The target is the lipoprotein NlpC from Gammaproteobacteria.

Target sequence: MNVPLSSSPSFTNVYKEWKGTPYKLGGTTQKGIDCSAFVQVGFADVLNMQLPRTTAEQARKGKWVDIKALKKGDLVFFKTGRRLRHVGIYMGNSEFLHASTSQGVMISNLKNPYWQRTYWQARRITP

Starting nanobody, numbered sequentially along the chain: EVQLVESGGGLVQAGGSLRLSCVASGITISTSLMAWYRQPPGNERDWVATIYPKRTKYADSVKGRFTVSRDNAKNTLYLQMNSLEPEDTATYYCWDHFRWIWGQGTLVTVSS

Co-folded model of the target and the binder:
Amino acid sequence: MNVPLSSSPSFTNVYKEWKGTPYKLGGTTQKGIDCSAFVQVGFADVLNMQLPRTTAEQARKGKWVDIKALKKGDLVFFKTGRRLRHVGIYMGNSEFLHASTSQGVMISNLKNPYWQRTYWQARRITP
Amino acid sequence: EVQLVESGGGLVQAGGSLRLSCVASGITISTSLMAWYRQPPGNERDWVATIYPKRTKYADSVKGRFTVSRDNAKNTLYLQMNSLEPEDTATYYCWDHFRWIWGQGTLVTVSS
């Protein structure tokens, strides 16, 4: 997919720069990054916002948003195991940007049965 | 424990240049998302620049005058400040976005 380069910050540009970066729990680099660290990168780059380090802390920030009211930039959270939580950044059109544990940094779709089944909540972080 | 220690601040005349350093311990700077912020006297901290893996992003007010770099061997982040103006007077801080750790700051005073 050819994504035009932009002088303005955008989550599409974050995706282009980080696409395919492998997942690594506790990771913070393009050699391996986890889901909450990747969200920190995106929010720092696009929104100039500071988010806390862990998914659990991020899940308590901002205000709750109904899945039908999602807007680009909202955080989407998933319960991917008994004590495992996952986070991504909503991109619009049911798509979200995240560091997938199996495929690294990618765009996934909320209509995918796995992501529908694991969906937990969404949060809107306001400046 | 992670520590960030800034240095290189001082008094400089308008139009001058200054290089700030931020030495990190307890982390490897190249594996963190490092930034510079500044706090003018009596004001809130303002973002200055963030270094990403393949590019550096700058606030509009410093773009073209300030340059961030790092020396991985010395585990040190730099801020090269050129064409300084009195409104650049501030305490400058380095920041670790991932760990939410600030340095102690280094004061830069730009005289007219």

All structures and binding outcomes here are computed predictions, not measurements.

What does T31A+H97W+F98D do to the starting binder? The predicted effect is strongly negative, with no reliable pose. Originally, binder Thr31 in CDR1 hydrogen-bonds to target Thr28, while in CDR3 His97 meets target Gln40 and Ala44, and Phe98 rests against target Thr28, Ala37, Gln40 and Val41. A charge may suit that largely nonpolar patch poorly, but the mutations cannot be separated.

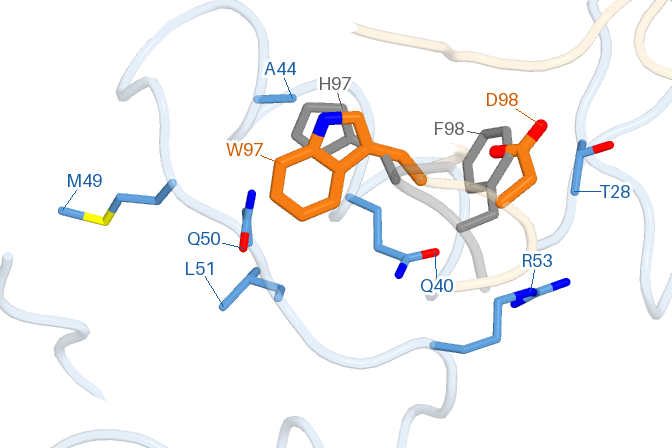
H97W and F98D overlaid on the earlier pose near target Thr28, Gln40 and Ala44, with old side chains gray, new ones orange and target residues blue. Only one of the repeated predictions is pictured each time, with dashes for its possible hydrogen bonds; the text follows the consensus of the predictions, so the two can differ.

How does P53G+R55K+F98L fare? Predicted affinity is much lower, and the binder cannot be placed with confidence. Besides the Phe98 ring, this variant replaces two CDR2 residues: Pro53, which lies against target Trp18 and Gln30, and Arg55, which forms salt bridges with target Glu17 and Asp45. Any of these could matter.

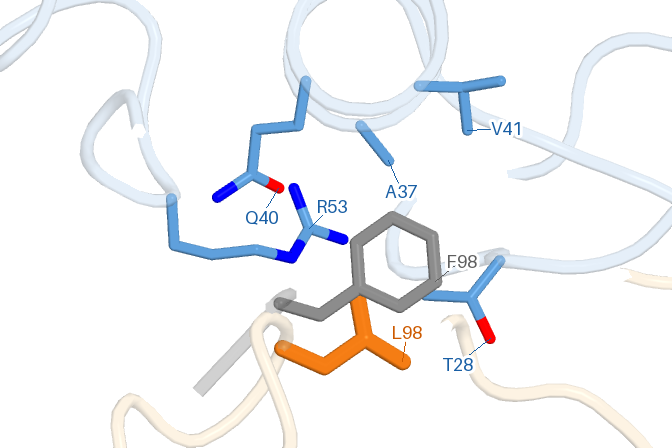
F98L overlaid on the earlier pose, beside target Thr28, Ala37, Gln40 and Val41.

What about F98N alone? The modelled interaction gets far weaker, again without a dependable pose. A small polar amide probably cannot replace the ring's broad contact around target Ala37 and Val41.

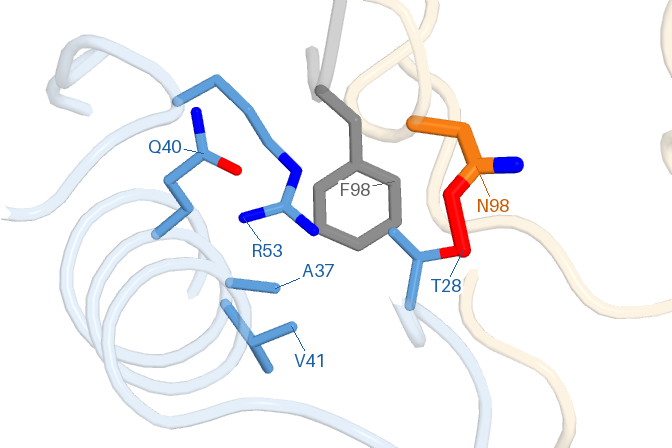
F98N with target Thr28, Ala37, Gln40 and Val41.

What follows from S30D+L33V+Y52F? The modelled interface improves greatly, and this becomes the running best. In CDR2, Phe52 gives up tyrosine's hydrogen bond to the target Asp45 backbone but lies against both Ala44 and Asp45. In CDR1, Asp30, previously an unengaged serine, grazes target Thr29, and Val33 touches target Val41 more lightly than leucine did.

Binder Thr31 also shifts from target Thr28 and Thr29 to hydrogen-bond with the Gln30 backbone, binder Ser32 bonds to the target Thr28 backbone, and binder Trp47 leaves target Asn48. CDR1 may be better seated, though no single mutation can take the credit.

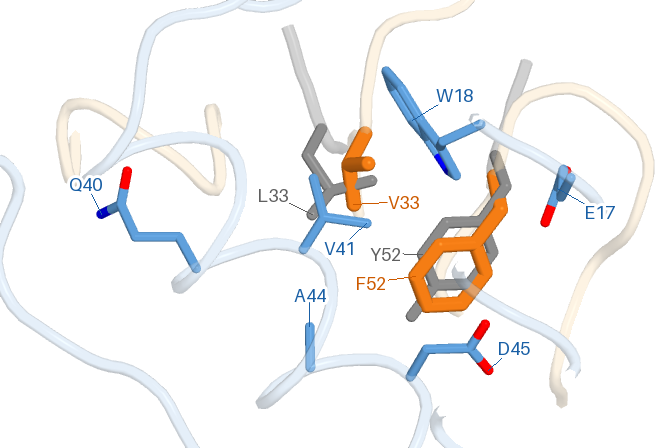
Y52F and L33V with target Trp18, Val41, Ala44 and Asp45.

How does the running best respond to F52S? Predicted affinity is far lower, and no trustworthy pose emerges. Serine is probably too small to cover target Ala44 and Asp45 as the ring does.

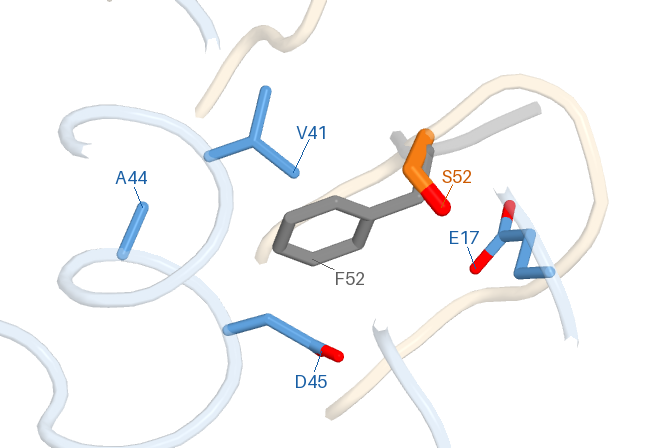
F52S with target Val41, Ala44 and Asp45.

Where does F98V lead? The modelled interface deteriorates sharply. Valine keeps the backbone hydrogen bond to target Gln40, but its packing shrinks to target Thr28 alone. A new salt bridge from binder Asp30 to target Lys31 does not compensate. Being hydrophobic seems insufficient here without enough reach.

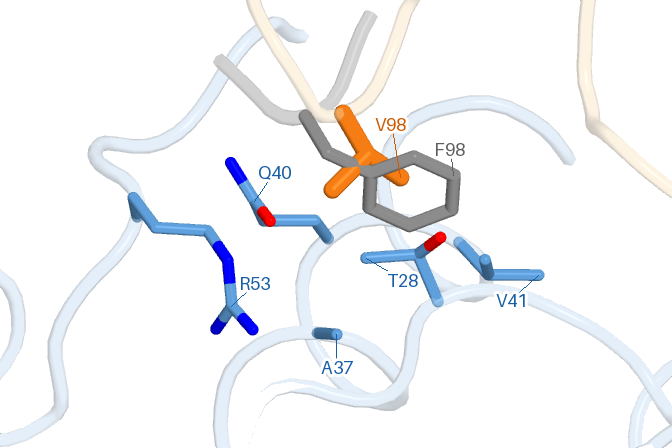
F98V with target Thr28, Ala37, Gln40 and Val41.

What is the effect of T31S+P53L+H97N? The predicted effect is heavily negative, leaving the pose uncertain. In the running best, binder Thr31 holds target Gln30, Pro53 fits against target Glu17, Trp18 and Gln30, and His97 lies along target Gln40, Ala44 and Gln50. Which replacement does the damage is unresolved.

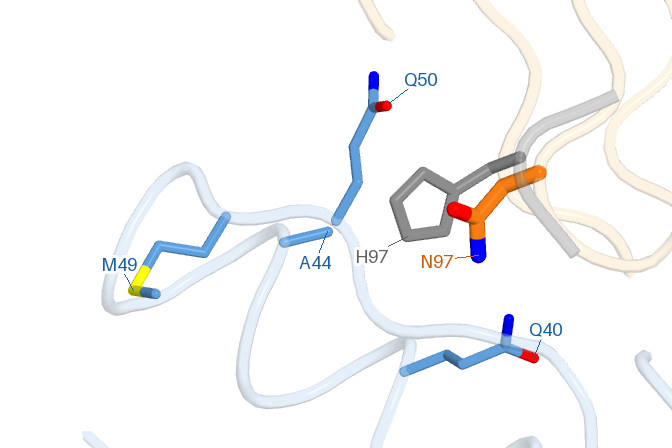
H97N overlaid on the earlier pose, beside target Gln40, Ala44 and Gln50.

How does T28A+S32F+Y58F compare? The modelled interaction is much weaker. Binder position 28 loses a faint contact with target Thr29, and position 58 makes no lasting contact either way. Phe32 lacks serine's hydrogen bond to the target Thr28 backbone, while binder Thr31 loses target Gln30 and Pro53 loses target Glu17. The bulky ring may displace CDR1, although it is not tested alone.

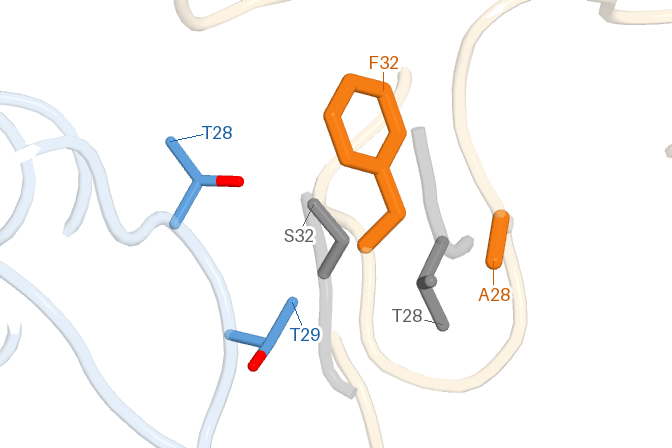
Binder mutations S32F and T28A with target Thr28 and Thr29.

What happens with K57G? Predicted affinity ends up much lower. Lys57 in CDR2 hydrogen-bonds to the target's Asp45 backbone and Asn48, and glycine reaches neither. Binder Arg55 gains a bond to the Asp45 backbone but loses its salt bridge to target Glu17, suggesting that the lysine also steadies its neighbors.

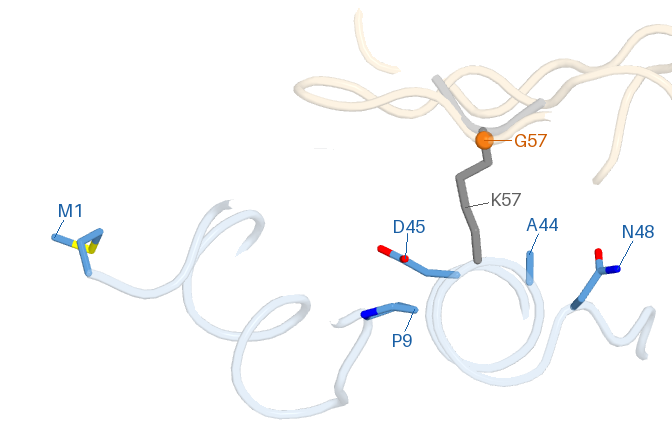
K57G with target Ala44, Asp45 and Asn48.

What comes of T31M+P53H+Y58W? The modelled interface deteriorates severely, with no credible pose. Methionine removes the hydroxyl of binder Thr31 beside target Gln30, and histidine may crowd the place Pro53 occupies against target Trp18. Position 58 had no regular contact to lose, and the individual effects remain unknown.

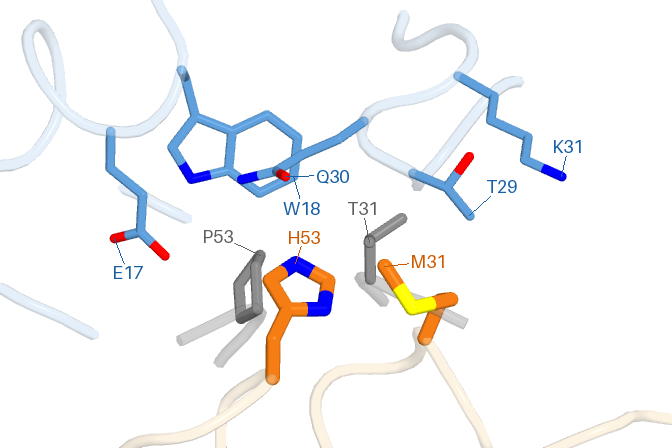
T31M and P53H with target Glu17, Trp18 and Gln30.

And F52Y+R55Y+F98P? The predicted effect is very negative, and the binder's placement is unreliable. Tyr52 was compatible with the starting pose, so the likelier causes are losing Arg55's charge beside target Glu17 and Asp45, or replacing Phe98 with proline, which has neither an aromatic ring nor a backbone NH.

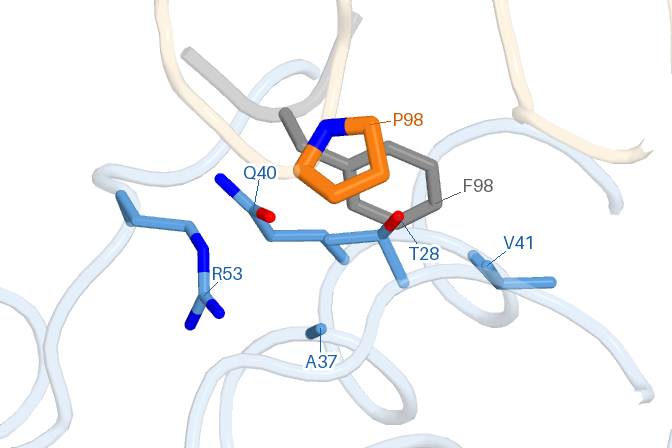
F98P with target Thr28, Ala37, Gln40 and Val41.

What does H97G change? The modelled interaction gets stronger, so Gly97 joins the running best. Histidine hydrogen-bonded to the target Gln40 backbone and lay against Gln40, Ala44 and Gln50, whereas glycine only brushes Gln40, Gln50 and Leu51. Binder Val33 settles onto target Val41, but binder Tyr37 and Trp100 lose target Gln50, and Phe52 loses target Ala44. The contacts do not explain the gain, though glycine may let CDR3 relax.

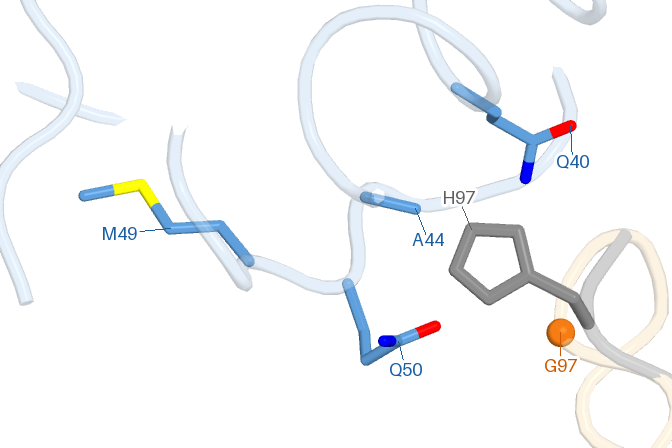
H97G with target Gln40, Ala44 and Gln50.

How does K57R+F98L+R99P perform? Predicted affinity is far lower, without a convincing pose. Arginine keeps the charge of Lys57, which now also forms a salt bridge with target Asp45, but changes its shape. Leucine removes the Phe98 ring, and proline cannot reproduce binder Arg99's side-chain chemistry at target Thr28, where it made a hydrogen bond. The blame cannot be apportioned.

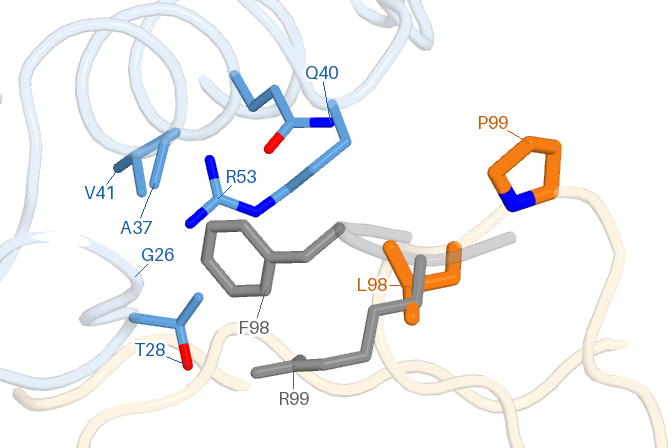
F98L and R99P overlaid on the earlier pose, beside target Thr28, Ala37, Gln40 and Val41.

What does F98M bring? The modelled interaction gets weaker. Methionine preserves phenylalanine's contacts with target Thr28, Ala37, Gln40 and Val41, including the backbone hydrogen bond. However, binder Ser32 loses its bond to target Thr28, and Trp100 trades target Pro52 for Gln50. A flexible chain may fill the patch yet brace its surroundings less well than a ring.

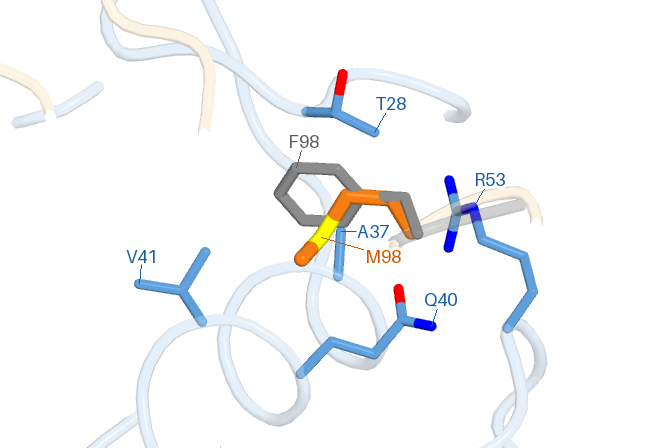
F98M with target Thr28, Ala37, Gln40 and Val41.

How does K57S turn out? The predicted effect is strongly negative. Serine makes none of lysine's links to target Asp45 and Asn48. Together with the glycine result, this suggests that the position needs length, positive charge or both.

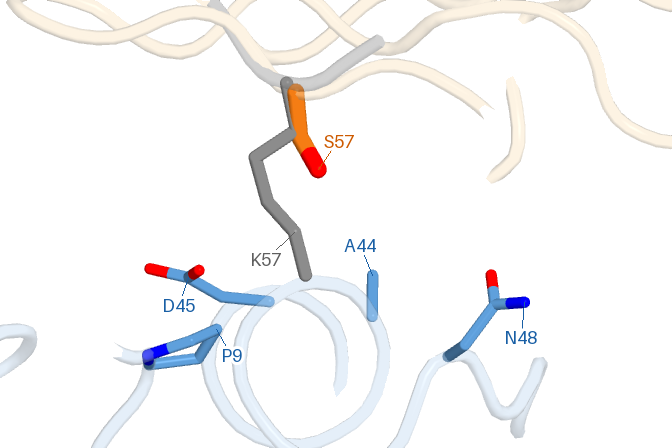
K57S with target Ala44, Asp45 and Asn48.

What results from P53V+K57I+R99K? The modelled interface deteriorates greatly, and no firm pose is found. Isoleucine cannot supply Lys57's salt bridge to target Asp45, a plausible cause. However, binder Pro53 beside target Trp18 and Arg99 beside target Thr28 change too.

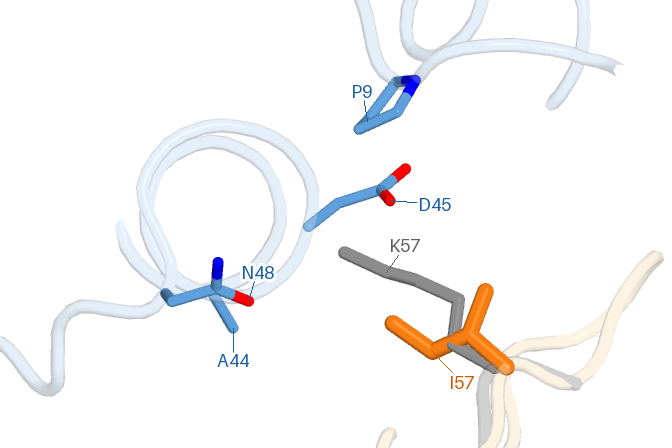
K57I overlaid on the earlier pose, beside target Asp45 and Asn48.

What does W100L do? Predicted affinity is lower. Trp100 in CDR3 hydrogen-bonds to the target Leu51 backbone and covers Leu51 and Pro52, while leucine only skims Gln50 and Leu51. Binder Trp95 picks up target Gln50, but this apparently cannot replace the indole's broad face and hydrogen bond.

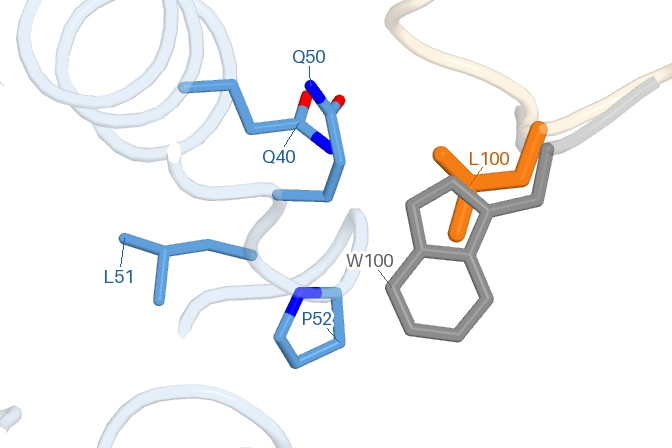
W100L with target Gln50, Leu51 and Pro52.

The best design overall carries S30D+L33V+Y52F+H97G, with a confidently modelled interface and much higher predicted affinity than the start.

Final sequence: EVQLVESGGGLVQAGGSLRLSCVASGITIDTSVMAWYRQPPGNERDWVATIFPKRTKYADSVKGRFTVSRDNAKNTLYLQMNSLEPEDTATYYCWDGFRWIWGQGTLVTVSS

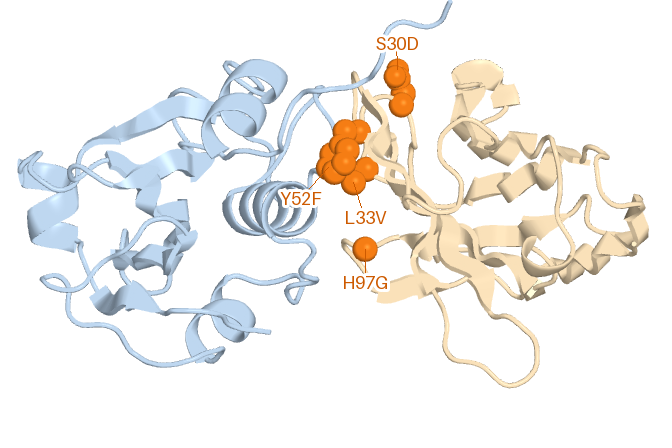
The final complex, with the target pale blue, the binder pale orange and side chains that differ from the start as orange spheres.

Against this target, the predictions favor phenylalanine at binder position 98, spanning target Thr28, Ala37, Gln40 and Val41, with glycine preferred to histidine at 97 and tryptophan at 100 over target Leu51 and Pro52. In CDR2, they favor a ring at 52 against target Asp45 and lysine at 57 reaching Asp45 and Asn48.

Less direct evidence, from contacts and combined mutations, supports binder Pro53 against target Trp18, Arg55 between target Glu17 and Asp45, and the small hydroxyl-bearing Thr31 and Ser32 bonding to the target backbone at Gln30 and Thr28. Asp30 and Val33 are supported only in combination with Phe52.

The predictions argue against small or polar replacements for Phe98, and even methionine falls short there. They also disfavor serine at 52, short uncharged residues at 57, leucine at 100 and, more tentatively, bulk at 31, 32 or 53.